# Editing a minibinder against a Methylobacterium DUF1795 protein

The target is a DUF1795 domain-containing protein from Methylobacterium.

Target sequence: MPMSRSSRGGLPILVTGMLLCGPASAGSPVQHYSNDRFGFSVDLPAELIAEPPPDNGDGQAFHAPDNTLRVTVSGLNNALDQTLTDFIASDRARCRHQPPDYLLERPDRIVFSCMTADGILYQKTIRSGRGTDTAFVSLRIRYPASEKARWQAAVVTASNTFRILASARER

Starting binder: NDEEILNLSDEKFEGFLDYASLKIHMSFDLSGKQKKQVKELKEKIYEIKSKEEALEKLKEIIEKYR

Computed backbone of the complex, before any changes:
Amino acid sequence: MPMSRSSRGGLPILVTGMLLCGPASAGSPVQHYSNDRFGFSVDLPAELIAEPPPDNGDGQAFHAPDNTLRVTVSGLNNALDQTLTDFIASDRARCRHQPPDYLLERPDRIVFSCMTADGILYQKTIRSGRGTDTAFVSLRIRYPASEKARWQAAVVTASNTFRILASARER
Amino acid sequence: NDEEILNLSDEKFEGFLDYASLKIHMSFDLSGKQKKQVKELKEKIYEIKSKEEALEKLKEIIEKYR
Repeated sequence: MPMSRSSRGGLPILVTGMLLCGPASAGSPVQHYSNDRFGFSVDLPAELIAEPPPDNGDGQAFHAPDNTLRVTVSGLNNALDQTLTDFIASDRARCRHQPPDYLLERPDRIVFSCMTADGILYQKTIRSGRGTDTAFVSLRIRYPASEKARWQAAVVTASNTFRILASARER
Repeated sequence: NDEEILNLSDEKFEGFLDYASLKIHMSFDLSGKQKKQVKELKEKIYEIKSKEEALEKLKEIIEKYR
């Protein structure tokens, strides 16, 4: 029985194409939010309506015109000297099941998604700064489970573009 | 394309892994058992030092669960 001498160099093109082609909705219009106080930014669907900004400038809330997507972005100084895990504990506790359906834990960031009493929560929290100048910035997205297919691309885009700005890293 | 991915800096390669992890979760119809299996496999990928090996393992996950 002849065995192929080719050592698995021919990985499926579909795998590479899937990751590189991106979603067909990658060209959907976005609005850019930037927060100078905490030094972060994100791209969100252009159709979202910004709610009145909070007085202290710590973030912004948005909603779709039909209220099927709600987004909050915010920063908070780490006055309590918490770890990332400690900081997100109350948000994570809202999940109906543990562990969350999606969980990514890295030294500088935690991402999770789960069903809550109010629908699906997707959260990405990033720690910025060092020592006594530490802050947490959070992207929180909520939508009904029935709307997952509709908002999937927006969640991916928001998560991929939610980041600490270089100026904030230097502080 | 693989060459572009493999030439990313370490920081950008880790960002690519984050992107891929989320795309798998959002795009595949995984059962609860499959989500646990994929989570465990993805966690191991972040510990792989070779970008070539890490990318190969990621592609194996995609092929197996797609």

None of these binders has been made or assayed; all structures and binding effects are predictions.

## Candidate 1: E11K and S27T

The starting binder is the first reference. In its helix 2, E11 forms a salt bridge with target R169, and S27 grazes target Q152. Predicted affinity decreases sharply with E11K and S27T, and the binder cannot be placed reliably. Lysine may repel R169, but its effect cannot be separated from the threonine's.

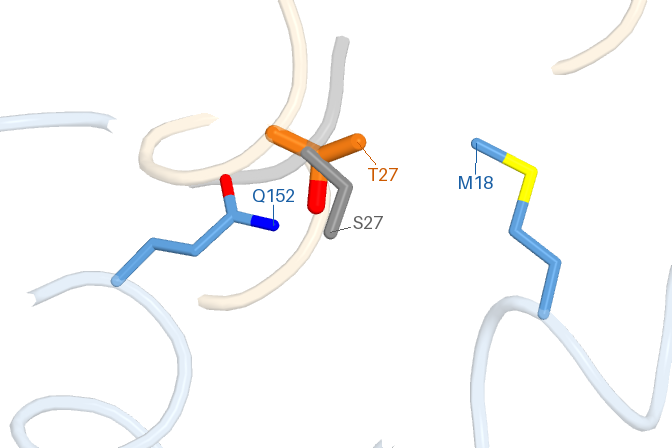
S27T near target M18 and Q152, with the old side chain gray, the new one orange and target residues blue. These views use one predicted model apiece and draw its polar contacts as dashes; some don't hold up in repeat predictions, and the text doesn't count them.

## Candidate 2: R66M

R66M replaces the binder's last residue, which lightly brushes target M18. The candidate underperforms the reference in silico. Its binding position is uncertain, and so marginal a contact does not explain the loss.

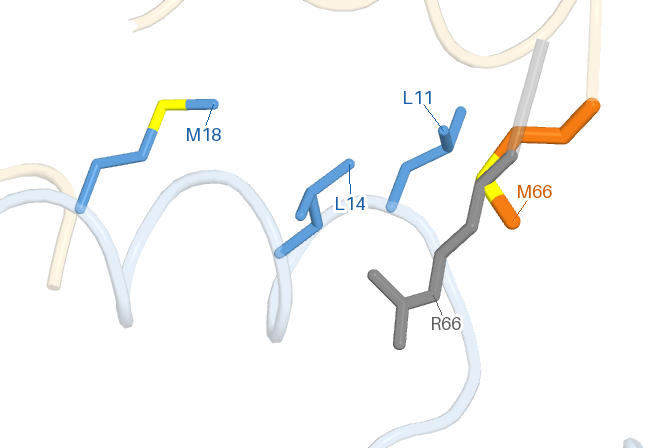
R66M with target L11, L14 and M18.

## Candidate 3: S21L and H25Q

Both edits fall in helix 2, where S21 hydrogen-bonds to target Y102 and H25 rests against target D101 and Y102. This candidate is expected to be a much weaker binder. No dependable complex emerges. The fit around Y102 may need a small hydroxyl side chain, the histidine ring, or both.

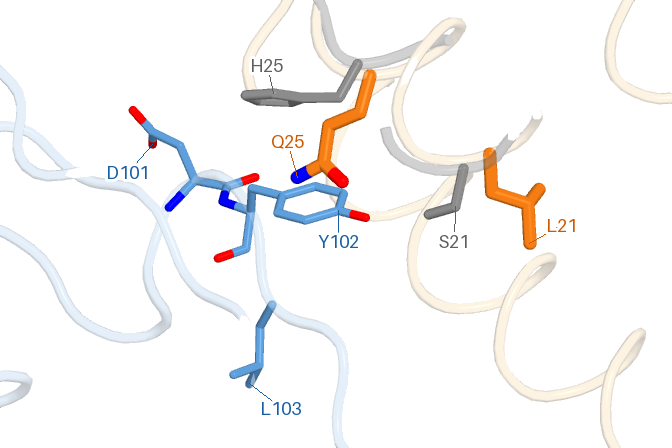
S21L and H25Q overlaid on the reference pose, beside target D101, Y102 and L103.

## Candidate 4: G15E

G15E adds a side chain at a helix 2 position with no lasting target contact. Predicted affinity increases, and the candidate becomes the reference.

E15 just reaches target N160 and R163. Elsewhere, binder L22 gains a backbone hydrogen bond to target Y102, while binder I62 leaves target L19. Glutamate favors a helix more than glycine does, so it may steady the binding helix, and its charge may suit R163.

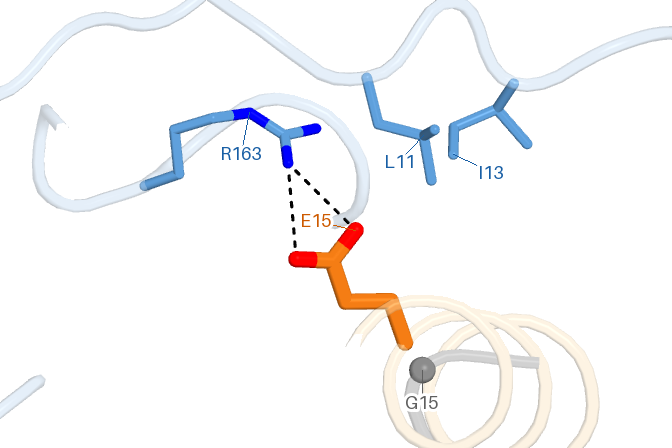
G15E with target L11, I13 and R163.

## Candidate 5: S27F

In the new reference, binder S27, at the end of helix 2, hydrogen-bonds to target Q152. S27F outperforms the reference in silico by a wide margin and is carried forward.

The ring lies against target Q152 and A153. Binder M26 gains packing with target V156 and trades its packing against target K148 for a backbone hydrogen bond. Covering this target helix with a broad nonpolar face is probably worth more than serine's hydrogen bond.

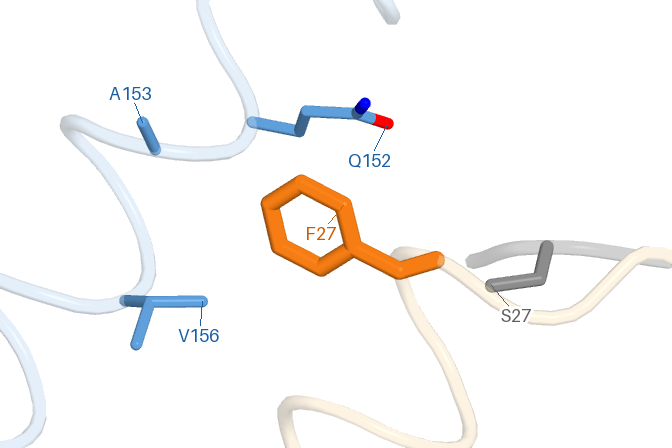
S27F beside target Q152, A153 and V156.

## Candidate 6: S21W and K59W

Tryptophans replace binder S21, the hydrogen-bond partner of target Y102, and K59, a helix 4 residue without a stable partner. Predicted affinity decreases steeply.

W59 meets target L19, but W21 only skims Y102. The binder shifts, gaining contacts with target R106 and L20 while losing others, including the salt bridge to target R169. As in candidate 3, bulk at position 21 may fit poorly, though neither candidate isolates that edit.

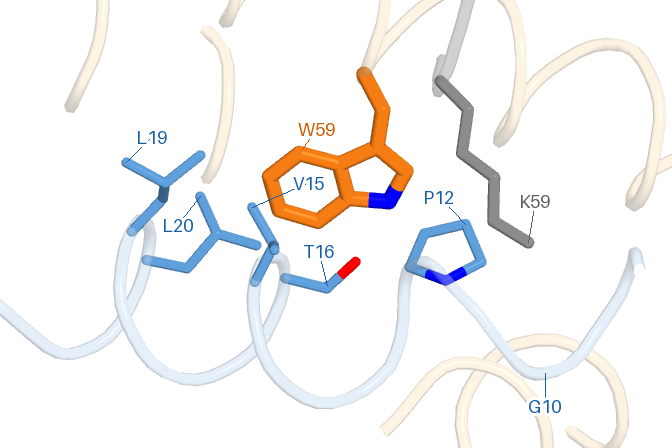
K59W with target V15, T16, L19 and L20.

## Candidate 7: H25M

H25M alters only the binder histidine that lies against target D101 and Y102. The result is expected to bind far more weakly than the reference, and it has no trustworthy pose. A flexible thioether apparently cannot stand in for the flat, polar ring, which suggests that H25Q also contributes to the loss in candidate 3.

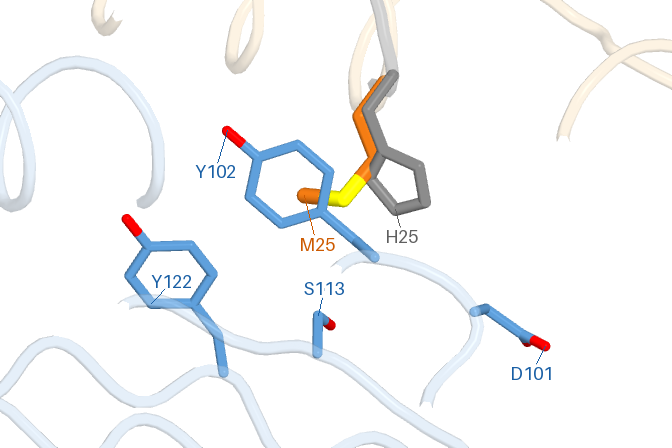
H25M among target D101, Y102, S113 and Y122.

## Candidate 8: K35S

K35S shortens a helix 3 lysine in faint contact with target D101. In silico, the candidate greatly underperforms the reference. Its placement on the target is unresolved. The faint contact hardly explains so large an effect, although longer-range attraction between lysine and aspartate could matter.

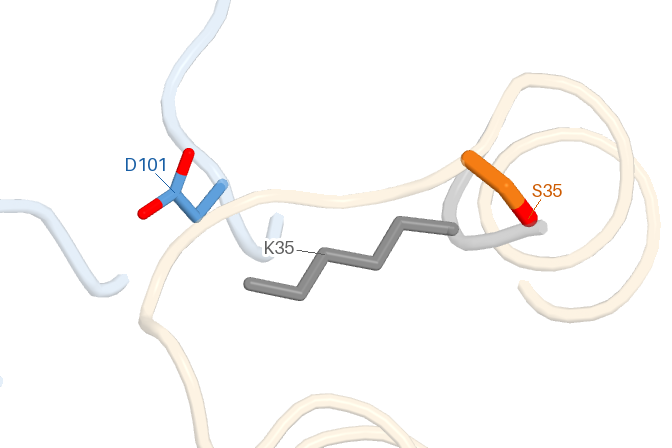
K35S overlaid on the reference pose, near target D101.

## Candidate 9: F27I

F27I puts a branched aliphatic side chain where the binder's ring covers target Q152 and A153. Predicted affinity decreases. I27 keeps Q152 but not A153, the pose moves, and binder I5 loses target L19. Hydrophobicity alone seems insufficient without the ring's reach.

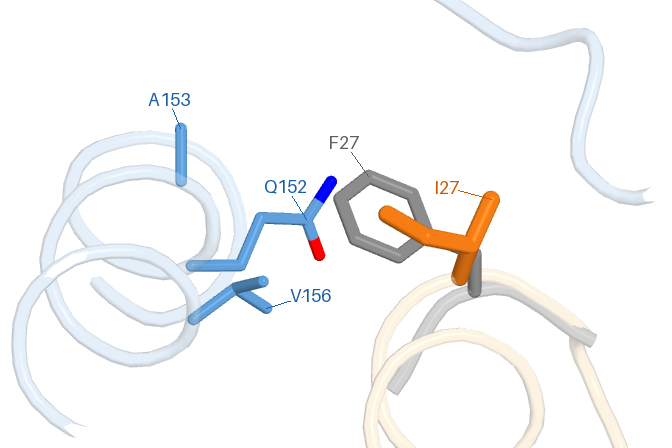
F27I beside target Q152, A153 and V156.

## Candidate 10: F27N

F27N exchanges the same ring over target Q152 and A153 for a small amide. A much weaker binder is expected, so F27 stays.

N27 hydrogen-bonds to Q152, but in the altered pose binder M26 loses its hydrogen bond to target K148 and its packing with target V156. Binder I5 also leaves target L19. As with serine, a polar link to Q152 appears to be a poor substitute for covering the surface.

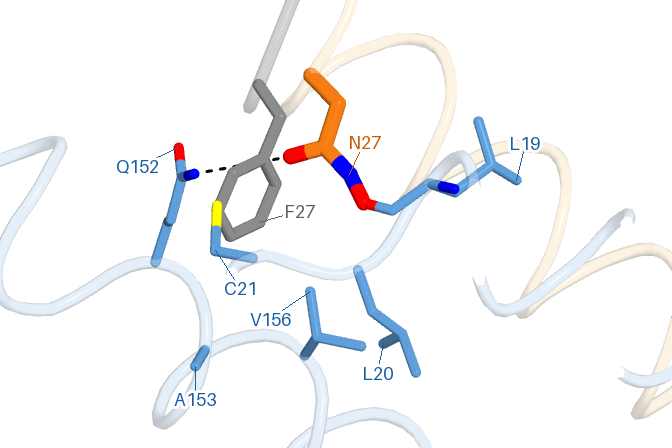
F27N with target C21, Q152, A153 and V156.

## Candidate 11: K23Y and K42I

Binder K23, in helix 2, leans on target V156, while K42, in helix 3, grazes target Y102. Together K23Y and K42I outperform the reference in silico, and both are carried forward.

The binder repositions, with Y23 against target C21 and I42 lacking a persistent partner. Binder I5 and F16 lose their packing with target L19. The new aromatic contact is a plausible source of the gain, but neither edit is tried alone.

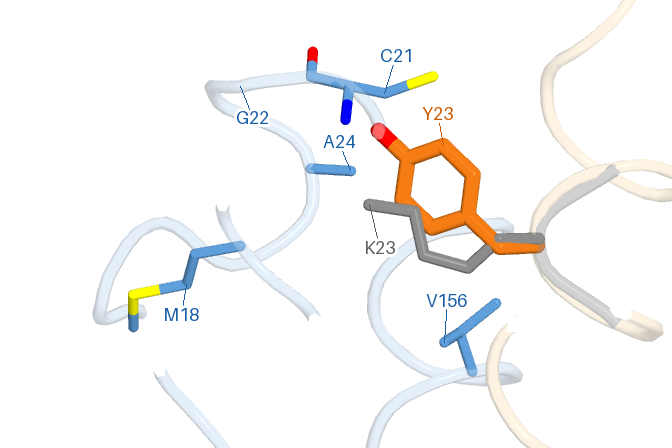
K23Y with target M18, C21 and V156.

## Candidate 12: F27Y

F27Y adds a hydroxyl to the binder ring that now spans target Q152, A153 and V156. Predicted affinity is essentially unchanged, and the reference keeps F27. In a shifted pose, Y27 still sits against Q152 and hydrogen-bonds to the backbone of A153. The aromatic ring is probably the shared feature that matters.

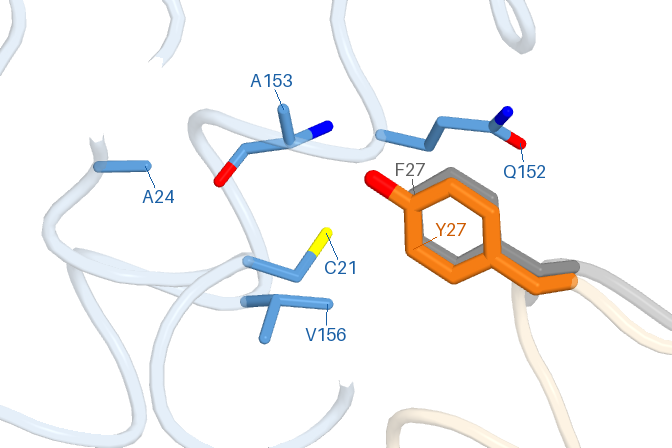
F27Y beside target Q152, A153 and V156.

## Candidate 13: E11F

E11F removes the binder carboxylate that pairs with target R169. The candidate performs about as well as the reference in silico and is not adopted. The pose adjusts, and F11 lies against R169, perhaps compensating for the lost salt bridge. That bridge thus looks replaceable, and its loss alone is unlikely to explain candidate 1.

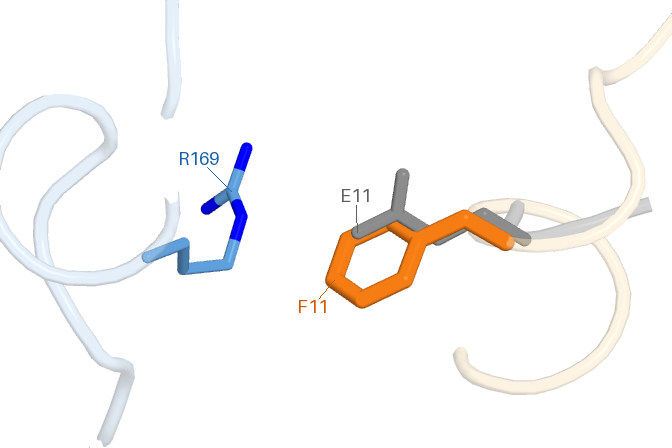
E11F next to target R169.

## Candidate 14: F28V

F28V shrinks a binder loop residue that touches target M18 in the starting design but has no regular partner in the reference. The candidate is expected to be a weaker binder. V28 has no regular partner either, and the pose changes. Direct contacts offer no explanation; phenylalanine may support the binder's own fold.

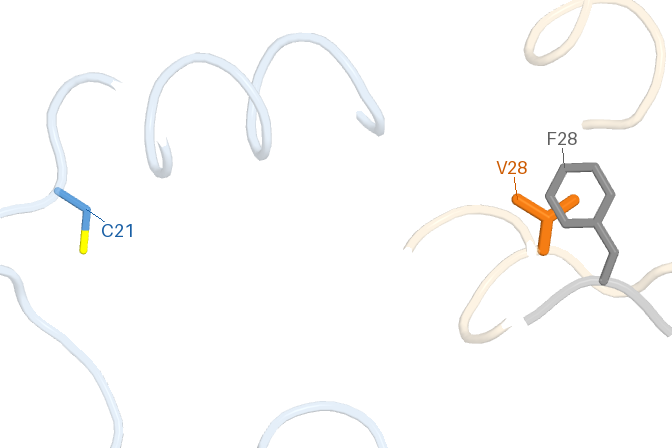
F28V with target C21.

## Candidate 15: I5L

I5L swaps isomers in helix 1, where I5 lightly touches target T16. Predicted affinity holds about level, and the reference stands. L5 makes no sustained contact, while a change in pose brings binder K59 against target L11. This peripheral position seems to accept either shape.

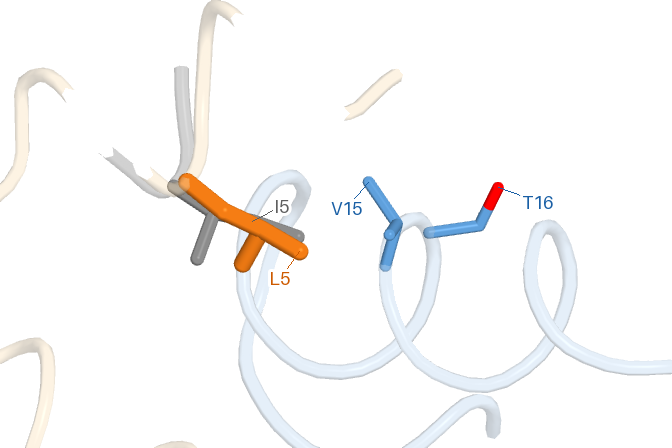
I5L near target V15 and T16.

## Candidate 16: K35Y

K35Y places a ring at the helix 3 position that just reaches target D101. The candidate underperforms in silico, so K35 remains.

Y35 packs against target D101 and Y102 and hydrogen-bonds to the backbone of target L103. The binder moves, and its N-terminal region picks up target V15, M18 and L19. Added contacts evidently do not guarantee a gain. Serine and tyrosine both remove a positive charge near D101, which may be their common cost.

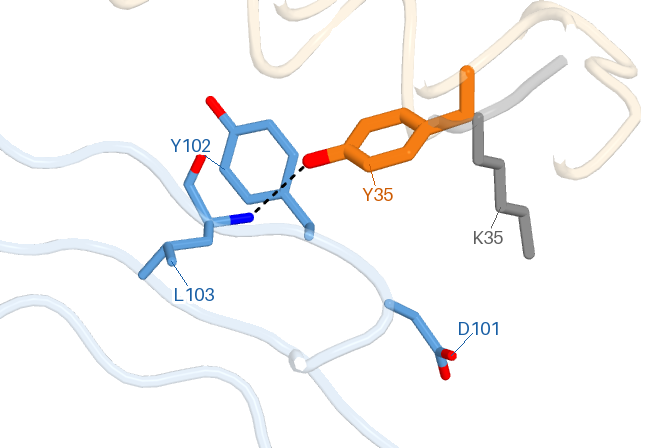
K35Y beside target D101, Y102 and L103.

## The final design

The best design is candidate 11, carrying G15E, K23Y, S27F and K42I. It far outperforms the starting binder in silico, and its interface is predicted with confidence.

Final sequence: NDEEILNLSDEKFEEFLDYASLYIHMFFDLSGKQKKQVKELIEKIYEIKSKEEALEKLKEIIEKYR

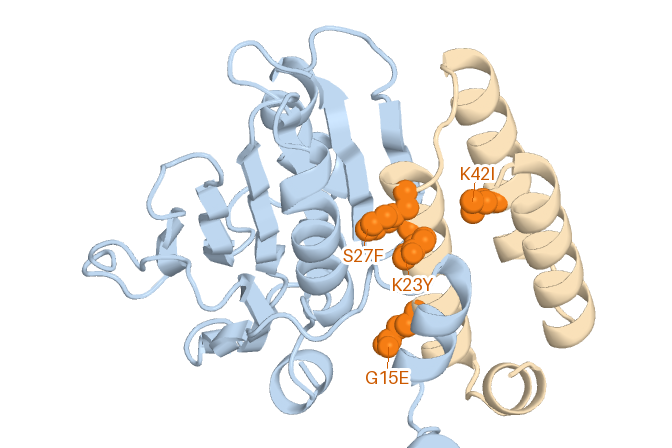
The final complex, with the target pale blue, the binder pale orange and the side chains changed by G15E, K23Y, S27F and K42I as orange spheres.

## What this target wants

The predictions favor a binder whose helix 2 bridges the target strand around Y102 and the target helix from Q152 to N160. Binder Y19, L22 and M26 supply the central nonpolar packing. Acidic E14, D18 and E47 on the binder meet the target's R106 and R109 patch, while binder K39 and Y46 rest on the strand. These positions are never edited, so their roles are inferred from modelled contacts.

The clearest preference is for an aromatic ring at binder position 27, either phenylalanine or tyrosine, over target Q152 and A153. Near target D101 and Y102, the predictions favor histidine at binder position 25, lysine at 35 and probably a small hydrogen-bonding residue at 21. They also favor glutamate over glycine at 15, and Y23 with I42 as a pair. Position 11 accepts glutamate or phenylalanine, and position 5 isoleucine or leucine.

The predictions argue against small polar or branched aliphatic residues at 27 and, less certainly, against bulk at 21 or positive charge at 11. They also caution against treating sparse contact as freedom to edit, since the replacements tried at binder F28, K35 and R66 all lower predicted affinity.